# Designing a minibinder against a DUF302 domain-containing protein

The target is a DUF302 domain-containing protein from the Terrabacteria group.

Target sequence: MQFDYTVSTQKPFAEAVEAVQAALTDSGFRVQFVHDVQETLAEKGFEREPLTIIETCNAKHAHAVLAADPKIALMLPCPVVVYEQNGERFISTLKPSVIGDFYPEADIADAAAAVEKVLVAVIETAR

Starting binder sequence: SDREDLIRLAQAAMFRMEILELELEKRDDDDDDDDDDDAEIKEFMRQQLEFYADFMRRILERLS

Modelled complex:
Amino acid sequence: MQFDYTVSTQKPFAEAVEAVQAALTDSGFRVQFVHDVQETLAEKGFEREPLTIIETCNAKHAHAVLAADPKIALMLPCPVVVYEQNGERFISTLKPSVIGDFYPEADIADAAAAVEKVLVAVIETAR
Amino acid sequence: SDREDLIRLAQAAMFRMEILELELEKRDDDDDDDDDDDAEIKEFMRQQLEFYADFMRRILERLS
Repeated sequence: MQFDYTVSTQKPFAEAVEAVQAALTDSGFRVQFVHDVQETLAEKGFEREPLTIIETCNAKHAHAVLAADPKIALMLPCPVVVYEQNGERFISTLKPSVIGDFYPEADIADAAAAVEKVLVAVIETAR
Repeated sequence: SDREDLIRLAQAAMFRMEILELELEKRDDDDDDDDDDDAEIKEFMRQQLEFYADFMRRILERLS
């Protein structure tokens, strides 16, 4: 099972992160938080190659739906990760459809597929 | 294999939870001075932690 969508990029790391955020915003996602994982781990004394997690949610429903529906914890996390490995740089996301398969009772397969198509387009735009 | 894929997925979920916990710890160590934006971000992170904890349980059930 291929659970991730991952592409390589030739953009410098900071430019790739910025391109992902711009593509997400243009596609209707809200960037909630950006985790600089390399920095966070360095503060704890651990070294690693650059890795940044861009936390997102669907801006149309973000605040009101989080307050109104206890199933919001099942709203698909849609982080996009930019990372380096052995000097190569990648943009990656976990497929919403894969996550959705663990929640058959929530009836979210169509929404997961729709979000997945947008995330793939975001990543292809940012690469 | 399906088991190897489930293990990798569980490892990914655990990694996300660890990063969220570290970020919340840093923000909880910040003063009692919470503005609306800080409270919203903390709540977002707590909800993501709850999601990944539940997701992890479902992955582990399939491994058992």

Every structure and effect described here comes from computer prediction, and none has been confirmed by experiment.

## The binder's helices and the target's aromatic residues

Round 1 changes the binder from L to S at position 9, E to Y at 25 and D to F at 54. The set is predicted to diminish binding greatly. Originally, L9 in helix 1 rests against target F3, L94 and F102, D54 in helix 2 hydrogen-bonds to target Y103, and E25 only grazes target K44. The variant cannot be placed reliably on the target. A small polar serine probably suits the hydrophobic site poorly, though the other replacements may share the blame.

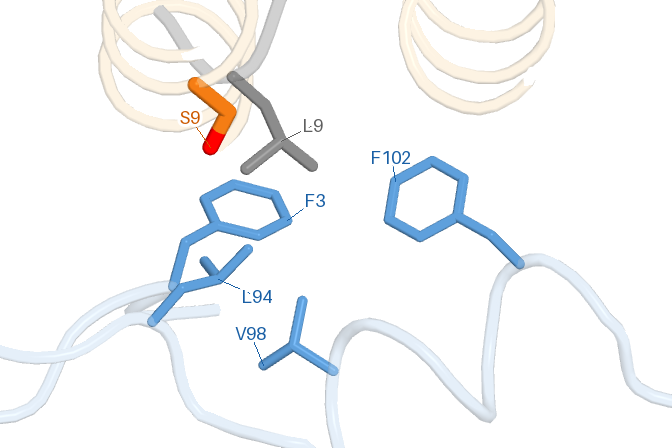
L to S at position 9, with the old side chain gray, the new one orange and target F3, L94, V98 and F102 blue. Throughout, dashed lines are the polar contacts of just the one model drawn; the text goes by what most predictions agree on, which may be fewer bonds.

Round 2 tries E to Q at position 40, F to H at 44 and F to M at 51, and predicted binding is about unchanged. In helix 2, H44 only brushes target Q32 and E55, where the phenylalanine sat firmly. M51 trades target P77, I99 and Y103 for L74 and M75, while Q40 drops a faint contact with target R30. New contacts may offset the lost ones, but a tie leaves the starting design in place.

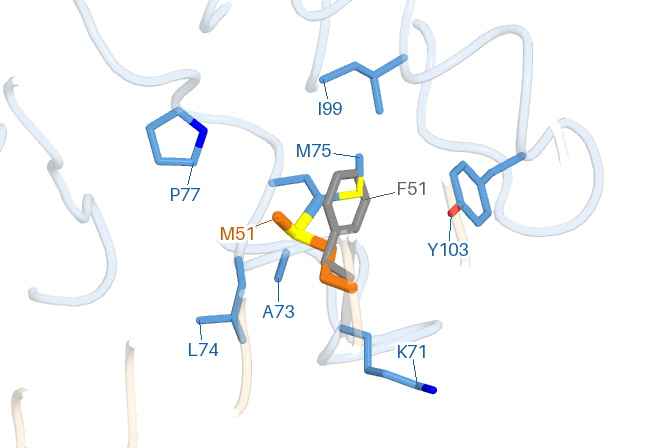
F to M at position 51, with target L74, M75, P77, I99 and Y103.

Round 3 combines L to V at position 6, E to Q at 40 and Q to E at 47. It comes out level in the prediction. The shorter V6 no longer reaches target F102, although binder D2 gains a hydrogen bond to the backbone of target M1. Positions 40 and 47 hardly engage the target in either form.

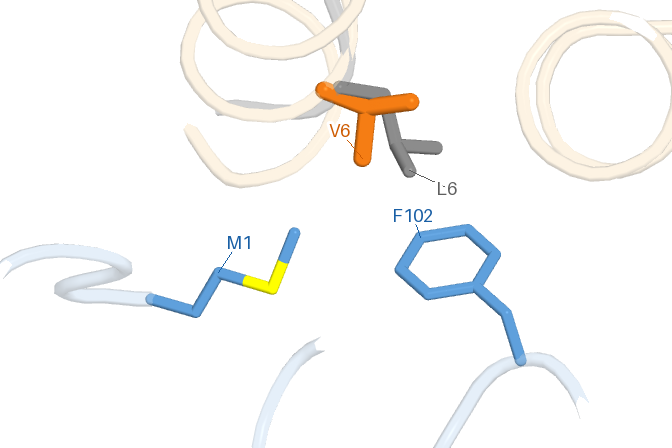
L to V at position 6, with target M1 and F102.

In round 4, the replacements are F to L at position 15, Q to E at 47 and I to R at 59. The variant falls far behind in the prediction, with no dependable bound structure. Binder F15 had covered target V37, and I59 had leaned on target F102. Since E47 was tolerated in round 3, suspicion falls on the smaller side chain at 15 or the charge at 59.

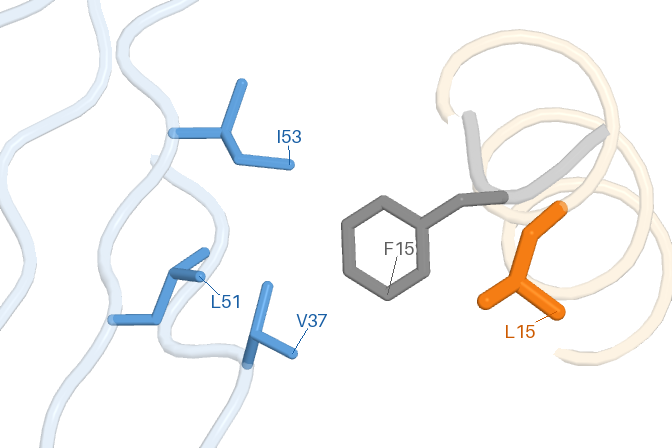
F to L at position 15, laid onto the earlier design's pose, with target V37, L51 and I53.

Round 5 brings E to D at position 23, Y to R at 52 and F to L at 55, and predicted binding drops sharply. Binder D23 hydrogen-bonds to target H35 instead of T40. R52 leaves target P77 for a salt bridge with target E55, while L55 retains the phenylalanine's partners, target I99, F102 and Y103. The contacts do not clearly explain so large a loss, but a new salt bridge evidently need not improve a design.

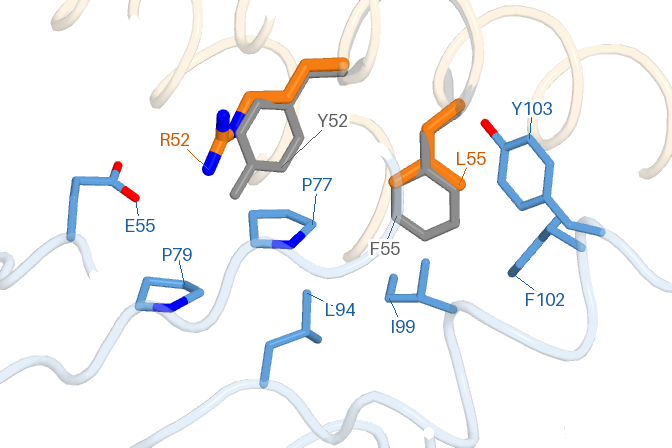
F to L at position 55 and Y to R at 52, with target E55, P77, I99, F102 and Y103.

Round 6 makes K to H at position 26, I to A at 41, F to A at 51 and I to K at 59. Together they are predicted to diminish binding severely, and no trustworthy complex emerges. Binder K26 had formed a salt bridge with target E43, I41 had met target F33, and F51 had nestled among target P77, I99 and Y103. The alanines remove much nonpolar surface, and position 59 again receives a charge, so there are several plausible causes.

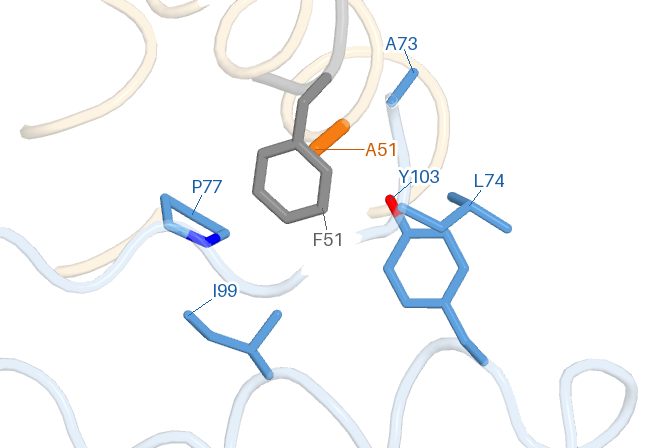
F to A at position 51, laid onto the earlier design's pose, with target P77, I99 and Y103.

Round 7 tests D to Q at position 5, E to Y at 23 and Q to I at 47, with essentially no effect on predicted binding. Q5 stays against target M1, and Y23 against target F33 and H35, while I47 just skims target L74. The hydrogen bonds from binder D5 to the M1 backbone and from E23 to target T40 both disappear, which suggests that neither is essential.

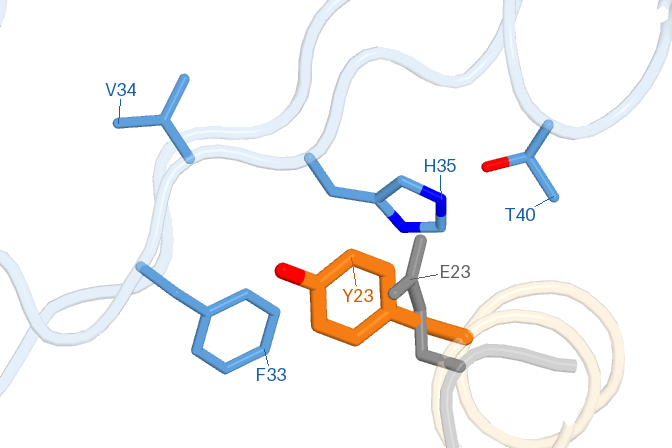
E to Y at position 23, with target F33, H35 and T40.

With L to I at position 20, Y to F at 52 and F to Y at 55, round 8 comes out even in the prediction. Binder Y55 preserves the contacts with target I99, F102 and Y103, so the site appears to accept an added hydroxyl. F52 slips off target P77, and I20 loses only marginal contacts. The starting sequence remains the best design so far.

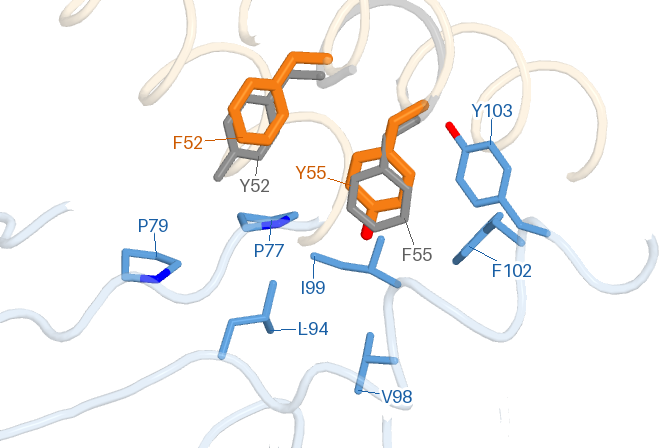
F to Y at position 55 and Y to F at 52, with target P77, I99, F102 and Y103.

## The middle of helix 1 and the target from H35 to E55

Round 9 introduces I to M at position 19, D to A at 30 and M to I at 45. The combination is predicted to boost binding and becomes the best design so far. Binder M19 keeps target H35 and V37 and also reaches I53, plausibly because methionine is longer and more flexible than isoleucine. I45 meets target F33 as its predecessor did, and position 30, in the loop, makes no lasting contact. Position 19 offers the most visible explanation, but is not tested alone.

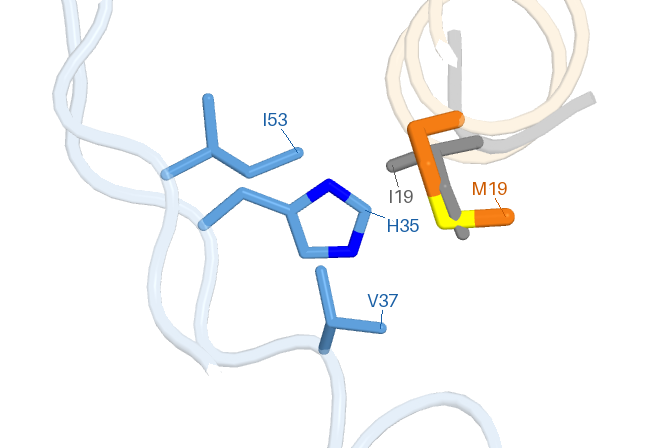
I to M at position 19, with target H35, V37 and I53.

Round 10 applies L to M at position 22, F to L at 51 and D to N at 54, and comes out behind in the prediction. Binder M22 still lies on target T40 and K44, and N54 still hydrogen-bonds to target Y103. L51, however, touches only target L74, where the ring had spanned M75, P77, I99 and Y103. That shrinkage is a likely cost, although methionine's shift was tolerated in round 2.

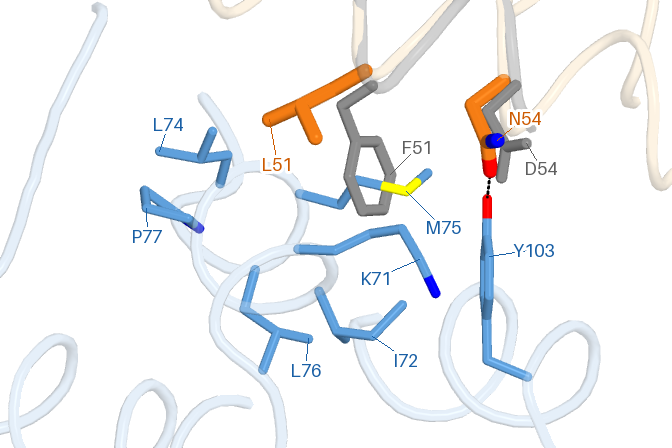
F to L at position 51 and D to N at 54, with target L74, M75, P77 and Y103.

Round 11 makes R to H at position 16, L to Y at 22, Q to R at 47 and Q to E at 48. It comes out ahead in the prediction, and the whole set is carried forward. Binder H16 stays against target I53 and P79, with a hydrogen bond to target E55 in place of the salt bridge. Y22 offers a broad ring to target T40 and K44, and R47 remains peripheral. Nearby, M19 shifts from target H35 and I53 to L41, and binder F55 gains target L94.

A closer fit may explain the gain. It comes despite binder E48, which loses a hydrogen bond to the backbone of target M75 and puts a negative charge near target E55.

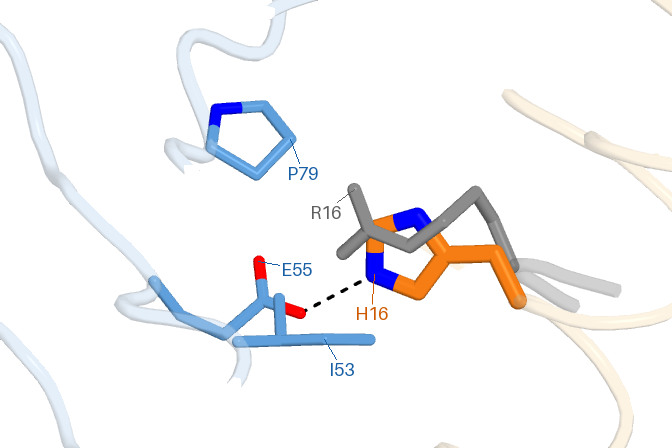
R to H at position 16, with target I53, E55 and P79.

Round 12 changes L to I at position 6, L to V at 9, M to F at 19 and R to K at 62. Predicted binding is greatly diminished. I6 loses target F102, V9 keeps only target F3, and K62 lacks the arginine's hydrogen bond to the backbone of target D101. Binder F19 adds target T40, but the salt bridges from binder E25 and K26 vanish. A looser hold around F102 may be responsible, or the rigid ring at 19 may disturb its neighbours.

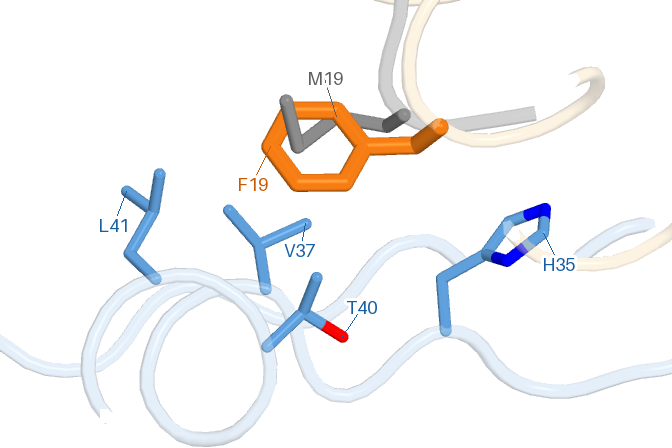
M to F at position 19, with target H35, V37, T40 and L41.

The replacements in round 13, M to D at position 14, H to K at 16 and Y to D at 22, are predicted to diminish binding. Binder K16 forms a salt bridge with target E55 but loses P79. D22 pairs with target K44 while also approaching the like-charged E43, and binder E25 loses its own bridge to K44. Position 14 stays clear of the target. Added charge pairs seem a poor exchange for the rings at 16 and 22.

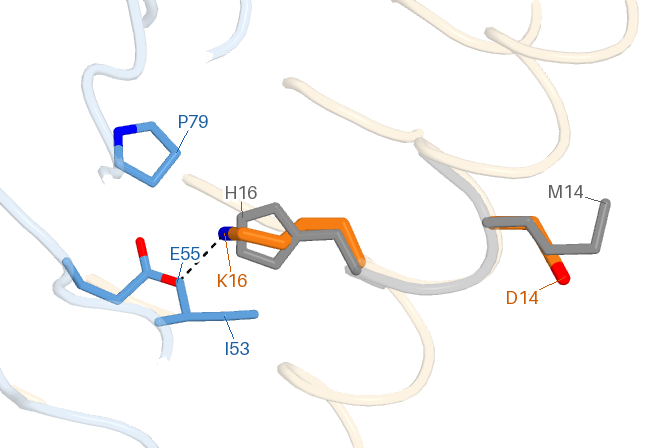
H to K at position 16 and M to D at 14, with target I53, E55 and P79.

## Helix 2, the loop and the edges of the interface

Round 14 joins D to T at position 5, M to F at 19, F to Y at 44 and F to L at 51, and lands far behind in the prediction. Binder Y44 hydrogen-bonds to the backbone of target T56 but no longer rests on target E55. L51 gives up target M75, I99 and Y103. T5 loses the hydrogen bond to target M1 while adding F3, and F19 spreads onto target H35 and T40. Both F19 and L51 appeared in earlier setbacks, making them suspects without isolating either.

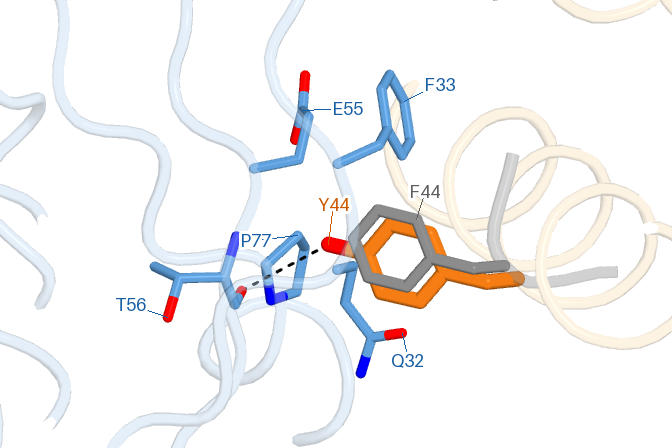
F to Y at position 44, with target Q32, F33, E55 and T56.

Round 15 tries L to W at position 6, Y to Q at 22 and Y to M at 52, and the modelled binding is diminished. W6 keeps target F102 and adds M1, and Q22 keeps target T40 and K44, but M52 lets go of target P77. Binder H16 also loses target I53. As P77 was released harmlessly in round 8, losing the ring at 22 may matter more.

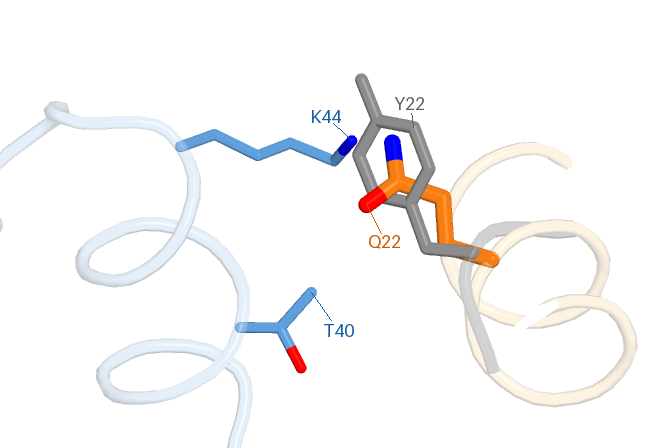
Y to Q at position 22, with target T40 and K44.

In round 16, D to P at position 36, D to N at 38 and E to S at 48 are predicted to boost binding, giving a new best design so far. Binder S48 only grazes target M75, but it removes the negative charge beside target E55. Relief of that repulsion is a reasonable explanation. Positions 36 and 38, in the loop and early in helix 2, have no persistent target contact, though they could help by stiffening the loop or reducing its negative charge.

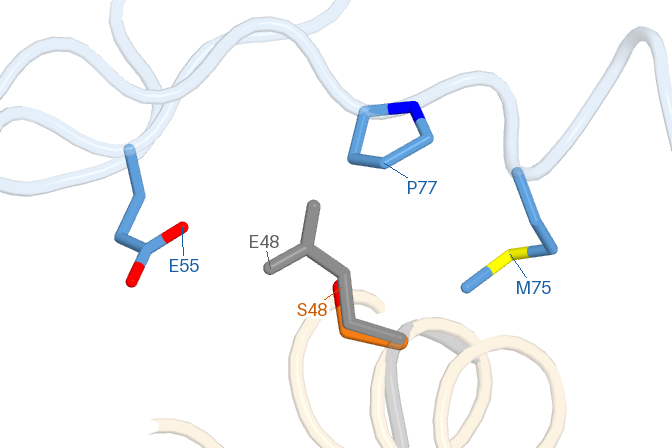
E to S at position 48, with target E55, M75 and P77.

Round 17 makes L to E at position 6, F to L at 44 and Y to F at 52, and comes out far behind in the prediction. E6 abandons target F102. Binder L44 retains only target Q32, losing F33, E55 and T56, while F52 stays on target P77. Valine at 6 and histidine at 44 also shed contacts, yet were tolerated, so the charge at 6 or the lack of any ring at 44 may be the problem.

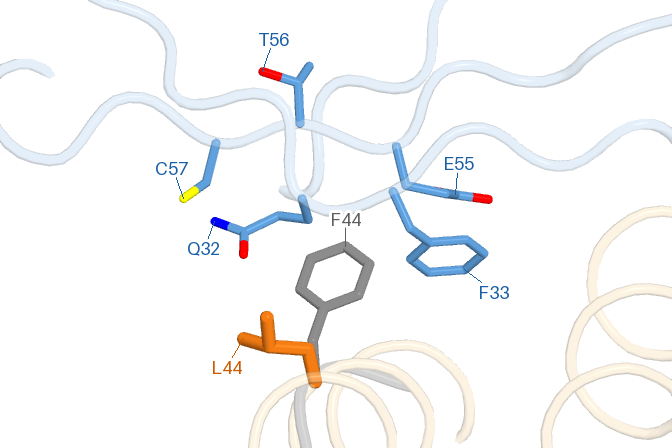
F to L at position 44, with target Q32, F33, E55 and T56.

Round 18 changes M to D at position 14, E to Q at 18 and E to A at 43, leaving predicted binding about the same. None of these binder positions holds a contact with the target before or after, and the replacements are not kept. The tolerance of D14 suggests that the loss in round 13 arose at 16 or 22.

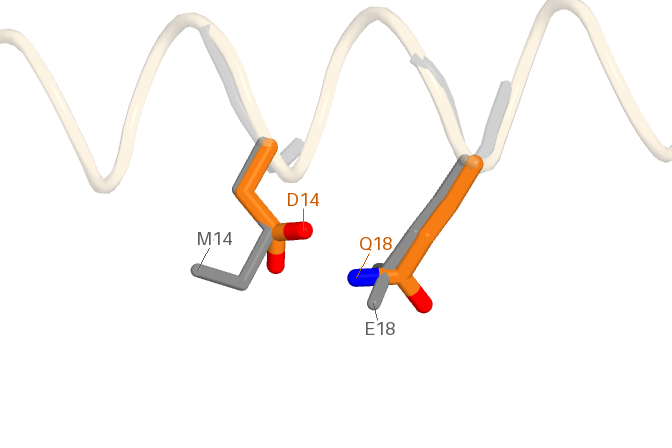
M to D at position 14 and E to Q at 18, with no target residue close enough to be drawn.

## The whole interface

The best design overall is that of round 16, which also carries the replacements from round 9 and those at 16, 22 and 47 from round 11. It comes out far ahead of the start in the prediction, with a confidently modelled interface.

Final binder sequence: SDREDLIRLAQAAMFHMEMLEYELEKRDDADDDDDPDNAEIKEFIRRSLEFYADFMRRILERLS

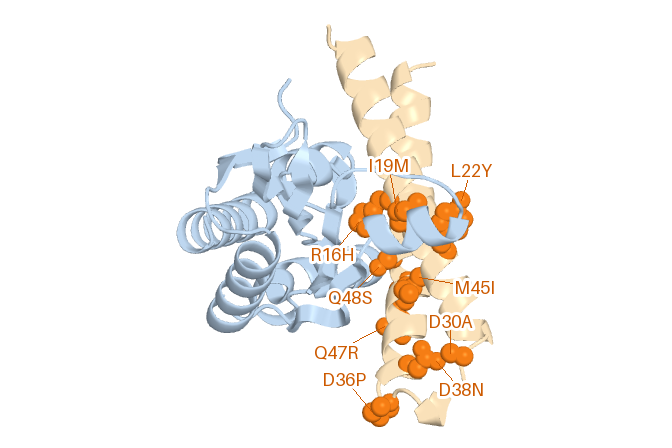
The final complex, with the target pale blue, the binder pale orange and side chains that differ from the start as orange spheres.

The predictions favor nonpolar cover around target F3, L94, I99, F102 and Y103, supplied by leucines at binder positions 6 and 9, rings at 51 and 55, and isoleucine at 59. Binder D54, R58 and R62 add hydrogen bonds along this patch. Target F33 is met by binder F44 and isoleucines at 41 and 45, and target P77 by F51 and Y52.

Along helix 1, they favor histidine at 16 against target I53, E55 and P79, flexible methionine at 19 against V37 and L41, and tyrosine at 22 over T40 and K44. Binder E25 and K26 complement the charges of target K44 and E43. In helix 2, a small neutral residue at 48 appears to suit the neighbourhood of target E55.

Because replacements always came in groups, each preference is an inference. With that caution, the predictions argue against smaller side chains at 9, charge at 6 or 59, phenylalanine at 19, leucine at 44 or 51, an acid at 48, and trading well-seated rings for extra salt bridges.